Changing a nanobody against adenylate kinase

The target is adenylate kinase from Micavibrio aeruginosavorus: MPKPTASNRIAIIGPSSSGKSTLAGNLSHMLEAPVLHLDQLAHIPHSNWKRQPSDFIVLEQRKFMLDNERWIIEGNYSVCMPERFDHADTVIWCDPSLAGCIYRYIKRCIEGDKNRAGALDGAKGEFSIELIKFTLNTYPKNKLKYANLIAQAPHLKLLHLKTFKDIKQFKL

The starting nanobody, numbered sequentially along its chain, is: EVQLVESGGGVVQPGGSLRLSCVASRILSSDSIMAWYRQTPGNQRDWLATITIGDSTKYADSVKGRFTVSRDNAKNTVYLQMNSLRPEDTALYYCRDRSNDYWGQGTLVTVSS

Backbone model:
């Protein structure tokens, strides 16, 4: 059996309700590779969702990539994608349906899922029509954005996961 | 499993045009990222063009302005229109489904005077 191409430097992208943070944690454990969750890095401690400047996030990602020969970086910050994609060998695109993403958001709001790795949820325990409206408006734009970024990086091995089942069951 | 079959290759004079087709054996998802590559003997496959969701396209500098990728999802087909062909475009041309990492068998294009 031919050995699959080694996936040593993995970028994971996708909508926030896609399960990408859980996937990143599972892969980190399996590959014994460190993971950087960009949303956690962007969050200013004790500031209730205030965010770090883009320059800080880019520099911390660069440092992380320099410090580790193997790594997993998950998150969607466009300012971070060019350098990350240049140094990655693999991109995993978590691309579940819009309906599924909304269902997952509602389910998380009902269940109060606060401690998931990489989670950045501002609407704890409360249903927000505004977040649903935001998701409806941004999901198609973000999907096009991710596709275009991947298209500009032909060196990357693309693992395109189109259902929550695929994401949940994914193994390298 | 998807099989991709390229066709439309042949012999053409410099400056000529060809249109390659890539037919998928099963329905291509509208979400599939499809690409064209070419290969000369002894060399790696070179990326040429990609077509994405919403039919946005990207091209390698070597073919930009001469080649156009398009797709017809109703026919499960991706096309590569090649204009202003040069002898260095002589290669085996491959279609790829990047989303599922499937490759076609290739179709030969020969550009010779």
């Amino acid at each position: 059996m031919p050995k699959p191409t080694a996936s040593n430097r993995i970028a994971i992208i996708g909508p926030s309700s896609s399960g990408k943070s859980t996937l990143a944690g599972n892969l980190s454990h399996m590959l014994e590779a460190p993971v950087l969750h960009l949303d956690q890095l962007a969050h200013i401690p004790h500031s209730n969702w205030k965010r770090q400047p883009s320059d800080f996030i880019v520099l911390e990602q660069r440092k992380f990539m320099l410090d580790n020969e193997r790594w997993i970086i998950e998150g969607n910050y466009s300012v971070c994608m060019p350098e990350r994609f240049d140094h990655a060998d693999t991109v995993i695109w978590c691309d579940p349906s819009l309906a599924g993403c909304i269902y997952r958001y509602i389910k998380r709001c009902i269940e109060g899922d606060k401690n998931r790795a990489g989670a950045l949820d501002g609407a704890k325990g409360e249903f927000s029509i505004e977040l649903i409206k935001f998701t409806l408006n941004t999901y198609p734009k973000n999907k096009l954005k991710y596709a275009n970024l991947i298209a500009q990086a032909p060196h990357l091995k693309l693992l395109h996961l189109k259902t929550f089942k695929d994401i949940k069951q994914f193994k390298l | 499993e998807v099989q991709l079959v390229e066709s439309g290759g042949g012999v053409v004079q410099p400056g000529g045009s060809l249109r390659l087709s890539c037919v998928a054996s099963r329905i291509l998802s509208s979400d599939s990222i499809m690409a064209w590559y070419r290969q000369t003997p002894g060399n790696q496959r070179d990326w040429l063009a990609t077509i994405t969701i919403g039919d946005s396209t990207k091209y390698a500098d070597s073919v930009k302005g001469r080649f156009t990728v398009s797709r017809d999802n109703a026919k499960n087909t991706v096309y590569l229109q090649m204009n202003s062909l040069r002898p260095e475009d002589t290669a085996l041309y491959y279609c790829r489904d990047r989303s599922n990492d499937y490759w076609g068998q290739g179709t030969l294009v020969t550009v010779s005077s």

All structures and binding changes here are computed, not measured, and reflect how a structure prediction model judges each mutant's interface.

1. What happens when serine 32, in the binder's CDR1 loop, changes to asparagine? The predicted effect is positive. Serine has no consistent contact with the target, while the longer asparagine hydrogen bonds to the target's Lys162, probably helped by its extra reach. Next door, the binder's Ile33 trades a contact with target Ala147 for one with Leu158. This mutant becomes the parent, the design on which further changes are made.

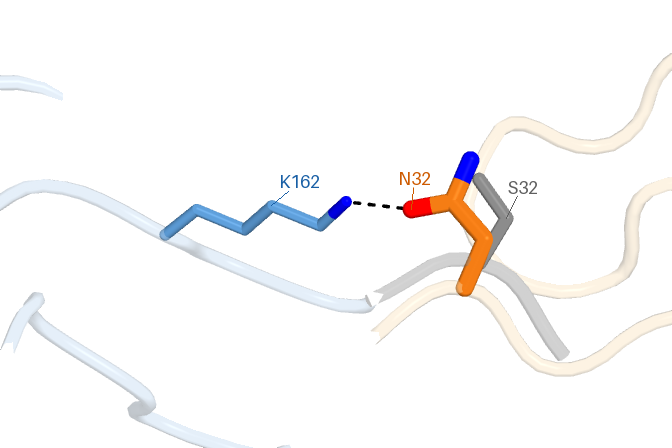
Serine 32 to asparagine beside Lys162, with the old side chain in gray, the new one in orange and the target in blue. These views use one predicted model apiece and draw its polar contacts as dashes; the discussion ignores those that don't recur across predictions.

2. How does changing threonine 50 to methionine in CDR2 affect binding? This mutant is expected to be a much weaker binder. Threonine rests against Ala151 on a target helix, but with methionine the nanobody cannot be placed reliably, so there are no new contacts to read. A long side chain may not fit where the two surfaces come this close. Thr50 stays.

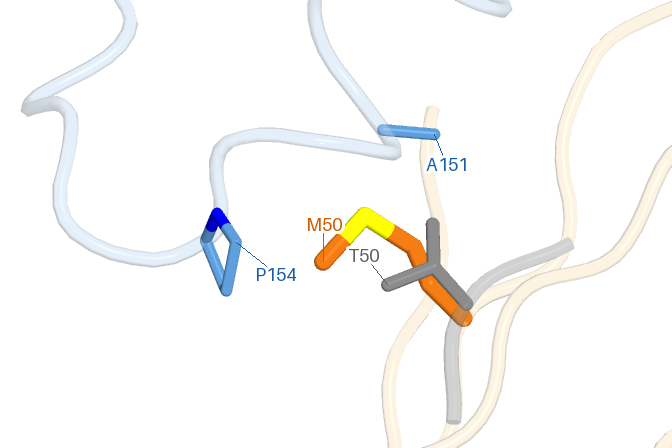
Threonine 50 to methionine, with the target's Ala151 and Pro154.

3. What about lysine 58 to histidine, also in CDR2? Here the predicted effect is positive. Lysine lies against the target's Ala151 and Gln152. Histidine keeps both contacts and also touches Asn148, forming a hydrogen bond to it. A flat ring with polar nitrogens seems well suited to this partly polar helix face. Elsewhere, the binder's Asp31 gains a salt bridge to target Lys162. His58 joins Asn32 in the parent.

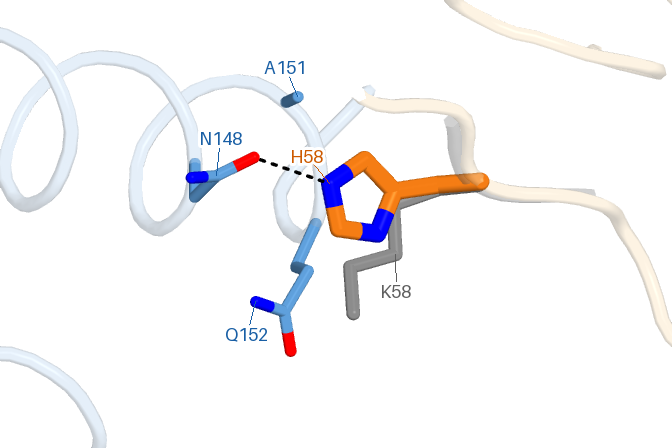
Lysine 58 to histidine, with the target's Asn148, Ala151 and Gln152.

4. What does changing asparagine 32 to arginine do in CDR1? The predicted effect is strongly negative. The hydrogen bond to the target's Lys162 gives way to two positive charges close together, and the binder's Ile33 loses its contact with target Leu158. Repulsion is the likely problem, since neither serine nor asparagine brings a charge to this spot. The parent keeps Asn32.

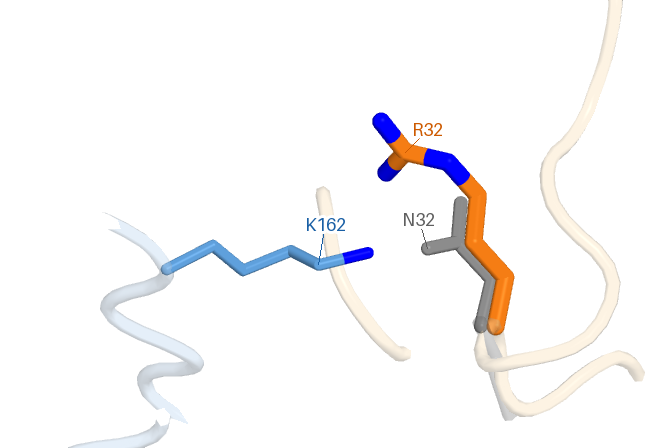
Asparagine 32 to arginine, next to the target's Lys162.

5. Does changing threonine 52 to alanine in CDR2 make a difference? Predicted binding is essentially unchanged. Alanine sits against the target's Ala147 just as threonine does, which suggests that a small nonpolar contact is enough and the hydroxyl is dispensable. The salt bridge from binder Asp31 to target Lys162 disappears without an evident cost. The change is not carried forward.

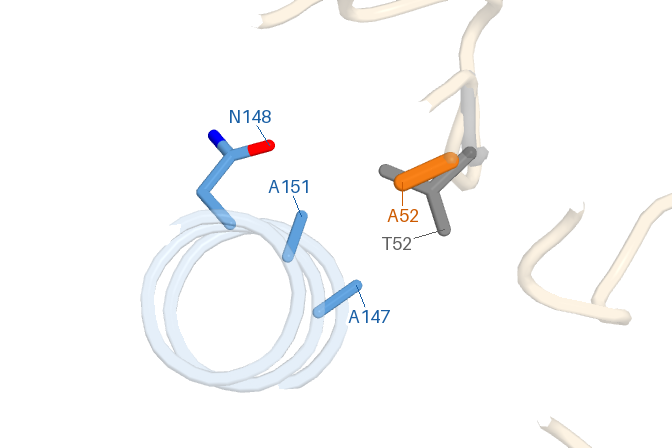
Threonine 52 to alanine, with the target's Ala147, Asn148 and Ala151.

6. And serine 56 to asparagine, further along CDR2? The predicted effect is neutral. Serine hydrogen bonds to the target's Asn148, whereas asparagine simply leans against it, and the binder's Asp31 again loses its bridge to target Lys162. Either the new contact makes up for the hydrogen bond, or that bond contributes little. Ser56 remains.

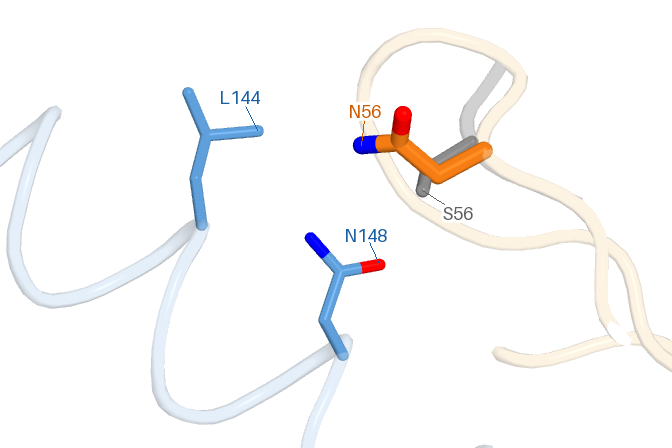
Serine 56 to asparagine, with the target's Leu144 and Asn148.

7. What comes of changing serine 29 to glutamate in CDR1? This mutant is expected to bind about as well as the parent. Serine only grazes the target's Lys162, while glutamate lies against it and forms a salt bridge. The added contact brings no clear gain, perhaps because exposed charges are already well satisfied by water. The parent keeps Ser29.

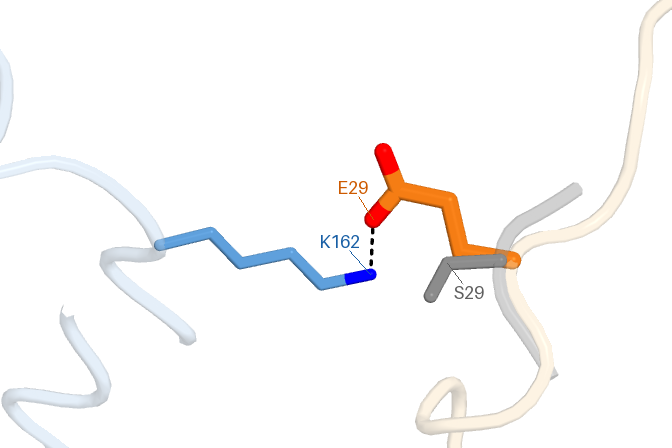
Serine 29 to glutamate, beside the target's Lys162.

8. What if isoleucine 53 changes to threonine in CDR2, along with arginine 98 to glycine and serine 99 to threonine in CDR3? The result is expected to be a far weaker binder. In the parent, Ile53 covers the target's Lys143, Leu144 and Ala147, Arg98 hydrogen bonds to the backbone of Ile150, Ala153 and Leu156, and Ser99 touches and hydrogen bonds to His160. The mutant has no dependable binding position. Removing the arginine side chain is a plausible cause, but the three changes cannot be separated. None is kept.

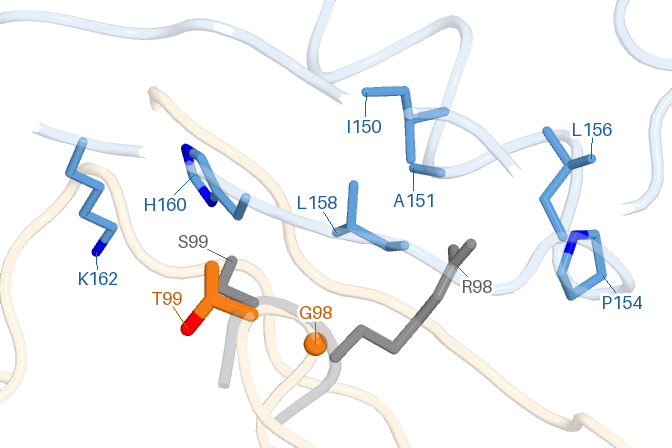
Arginine 98 to glycine and serine 99 to threonine, laid onto the parent's pose near the target's Ile150, Leu156 and His160.

9. How does the nanobody fare with arginine 98 to leucine alone? The predicted effect is negative. Leucine contacts the target's Ile150 and Ala151, but its side chain cannot replace arginine's hydrogen bonds to the backbone. The nanobody shifts: its framework Tyr37 now hydrogen bonds to the backbone of target Ala151 and touches Pro154, and its Ile33 regains Ala147. Meanwhile, binder Asp31 leaves target Asp95 and Lys143, losing its salt bridge to the latter. Arginine probably fixes the pose by holding backbone carbonyls where the target helix turns into a loop, and it is retained.

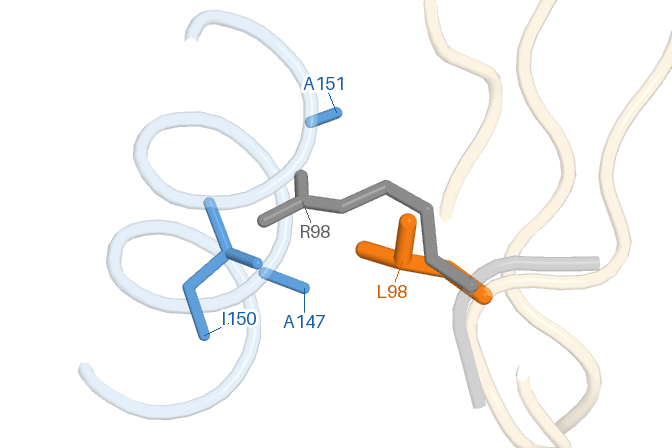
Arginine 98 to leucine, with the old binder laid onto the new pose by the target's Ala147, Ile150 and Ala151.

10. What follows from changing histidine 58 to asparagine in CDR2? A weaker binder is expected. Histidine lies across the target's Asn148, Ala151 and Gln152 and hydrogen bonds to Asn148, but asparagine only brushes the three. The bridge from binder Asp31 to target Lys162 also goes. Polarity alone seems insufficient here without the size to reach the helix. His58 stays.

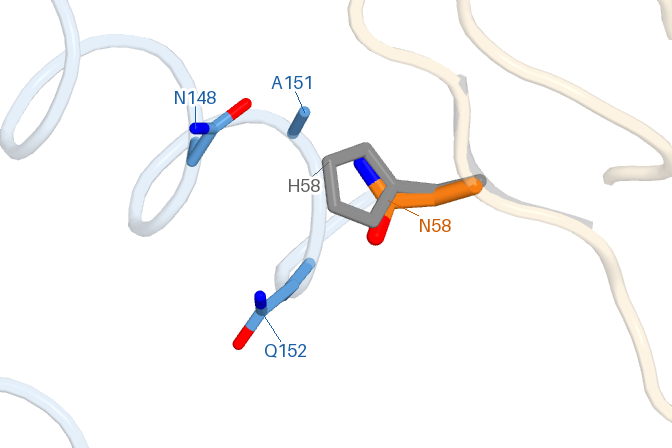
Histidine 58 to asparagine, with the target's Asn148, Ala151 and Gln152.

11. What is the combined effect of serine 29 to glycine and asparagine 32 to leucine in CDR1, plus threonine 52 to phenylalanine in CDR2? It is predicted to be strongly negative, and no trustworthy complex emerges. In the parent, Ser29 skims the target's Lys162, Asn32 hydrogen bonds to it, and Thr52 meets Ala147. Leucine cannot make that bond, phenylalanine may crowd the helix, and glycine could loosen the loop. Any of these might contribute, and all three are dropped.

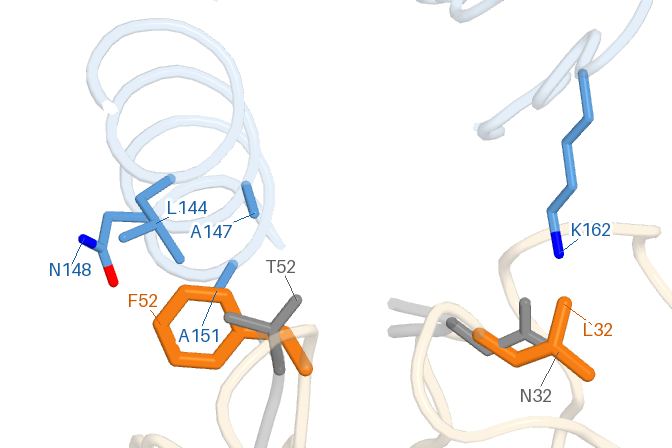
Threonine 52 to phenylalanine and asparagine 32 to leucine, with the target's Ala147, its helix neighbors and Lys162.

12. How about leucine 28 to isoleucine in CDR1, together with threonine 52 to valine and isoleucine 53 to leucine in CDR2? This mutant is expected to be a stronger binder. Position 28 makes no lasting target contact before or after. Val52 keeps the contact with target Ala147, while Leu53 holds Lys143 and Leu144 but lets go of Ala147. Binder Asp31 loses its bridge to target Lys162. Valine resembles threonine with a methyl in place of the hydroxyl, which may suit an alanine partner, but the contacts do not explain the gain or single out one change. All three pass into the new parent.

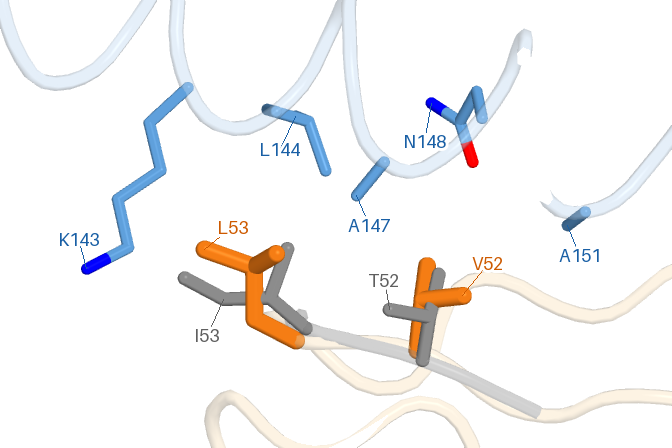
Isoleucine 53 to leucine and threonine 52 to valine, with the target's Lys143, Leu144, Ala147, Asn148 and Ala151.

13. What happens if valine 52 in CDR2 then changes to methionine? The predicted effect is large and negative. Valine touches only the target's Ala147, while methionine spreads onto Asn148 and Ala151 as well. More contact need not mean a better fit. Since alanine, threonine and valine are all tolerated, the likely explanation is that methionine is too large for the space against the helix. Val52 is kept.

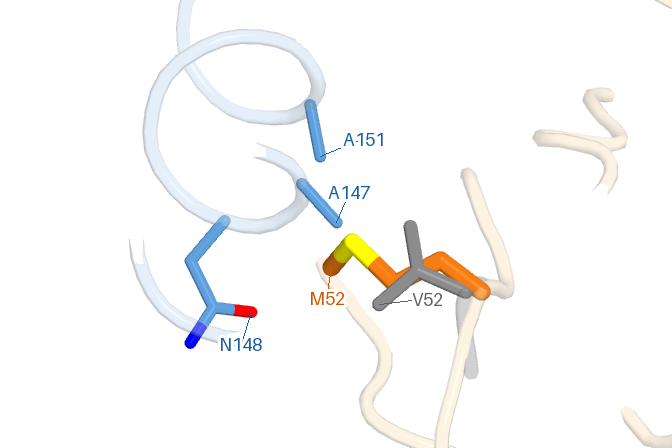
Valine 52 to methionine, with the target's Ala147, Asn148 and Ala151.

14. Does changing leucine 53 back to isoleucine matter? Predicted binding hardly moves. Both of these CDR2 side chains rest on the target's Lys143 and Leu144, so either hydrophobic shape appears to serve. This suggests that the gain in mutant 12 owes more to Val52, Ile28 or both, though it cannot distinguish them. The parent keeps Leu53.

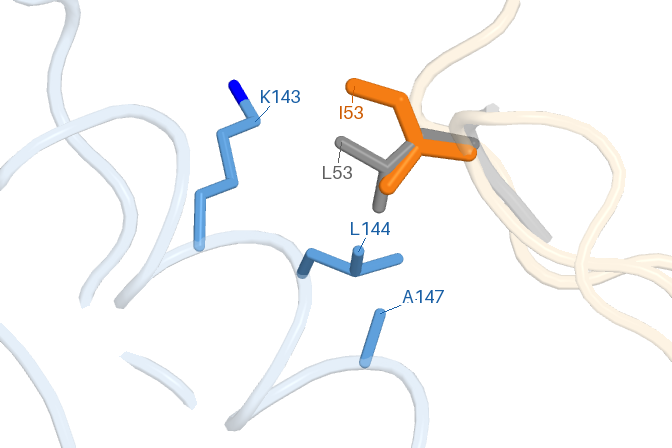
Leucine 53 to isoleucine, with the target's Lys143, Leu144 and Ala147.

15. What does serine 29 to asparagine do in CDR1? The predicted effect is negligible. Like serine, asparagine makes only glancing contact with the target's Lys162. Taken with the glutamate mutant, this points to a position on the rim of the interface that accepts various polar residues. Ser29 stays.

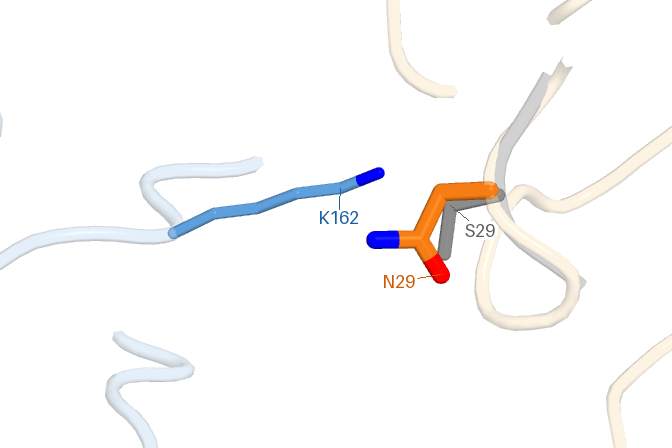
Serine 29 to asparagine, near the target's Lys162.

16. What results from isoleucine 33 to valine in CDR1, with valine 52 to leucine and serine 56 to alanine in CDR2? A much weaker binder is expected. Ile33 reaches the target's Trp93, Ile150 and Leu158, but the shorter valine keeps only Leu158. Leu52 extends beyond Ala147 to Asn148 and Ala151, as methionine does. Ala56 loses the hydrogen bond to Asn148 and just brushes that residue and Leu144. Thinner hydrophobic packing and crowding at position 52 are both plausible causes, though neither is isolated. The parent is unchanged.

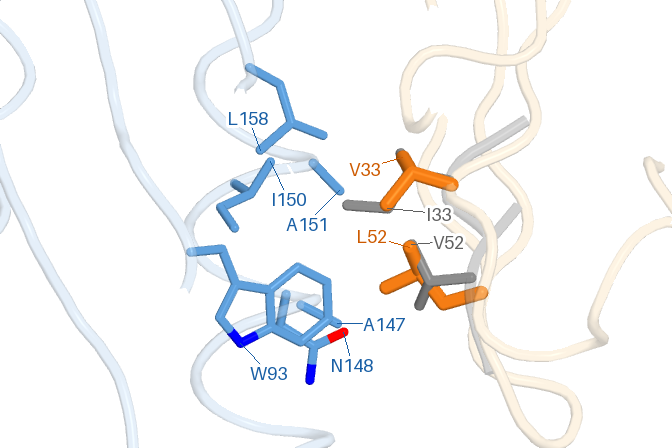
Valine 52 to leucine and isoleucine 33 to valine, with the target's Trp93, Ala147, Asn148, Ile150, Ala151 and Leu158.

The best design overall is mutant 12, which carries Ile28, Asn32, Val52, Leu53 and His58. Its interface is modelled with confidence, and it is expected to be a much stronger binder than the starting nanobody.

Its sequence is: EVQLVESGGGVVQPGGSLRLSCVASRIISSDNIMAWYRQTPGNQRDWLATIVLGDSTHYADSVKGRFTVSRDNAKNTVYLQMNSLRPEDTALYYCRDRSNDYWGQGTLVTVSS

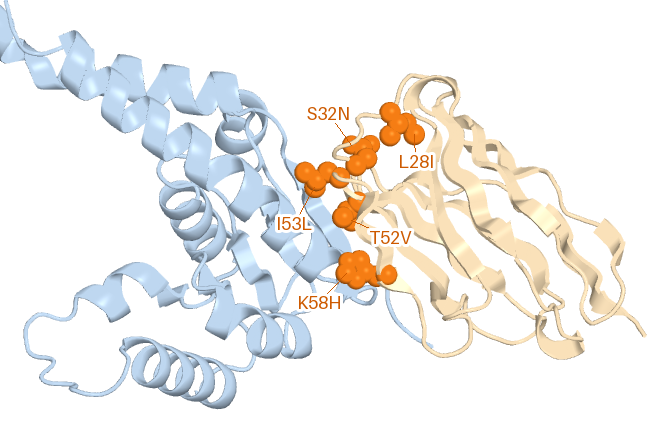
The final complex, with the target in pale blue, the binder in pale orange and the side chains that differ from the start as orange spheres.

So what does this target want from a binder? Along the target helix from Lys143 to Gln152, the predictions favor a close fit from CDR2. That means compact side chains at binder positions 50 and 52, facing Ala151 and Ala147, leucine or isoleucine at 53 over Lys143 and Leu144, and histidine at 58 to reach Asn148. They also favor Arg98 for bonding to the target backbone just beyond, and a neutral hydrogen bonding partner for Lys162 at position 32, with asparagine the best of those tried.

The modelled interface also rests on binder Ile33 against target Trp93, Ile150 and Leu158, Asp31 paired with Lys143, Trp47 on Pro154 and Ser99 at His160, although none of these is tested alone. Binder positions 29 and 56 tolerate the polar alternatives tried, and extra salt bridges to Lys162 bring no consistent predicted benefit. The predictions argue against bulky side chains at 50 or 52, a positive charge at 32, a shorter side chain at 58, and giving up Arg98's hydrogen bonds for hydrophobic contact.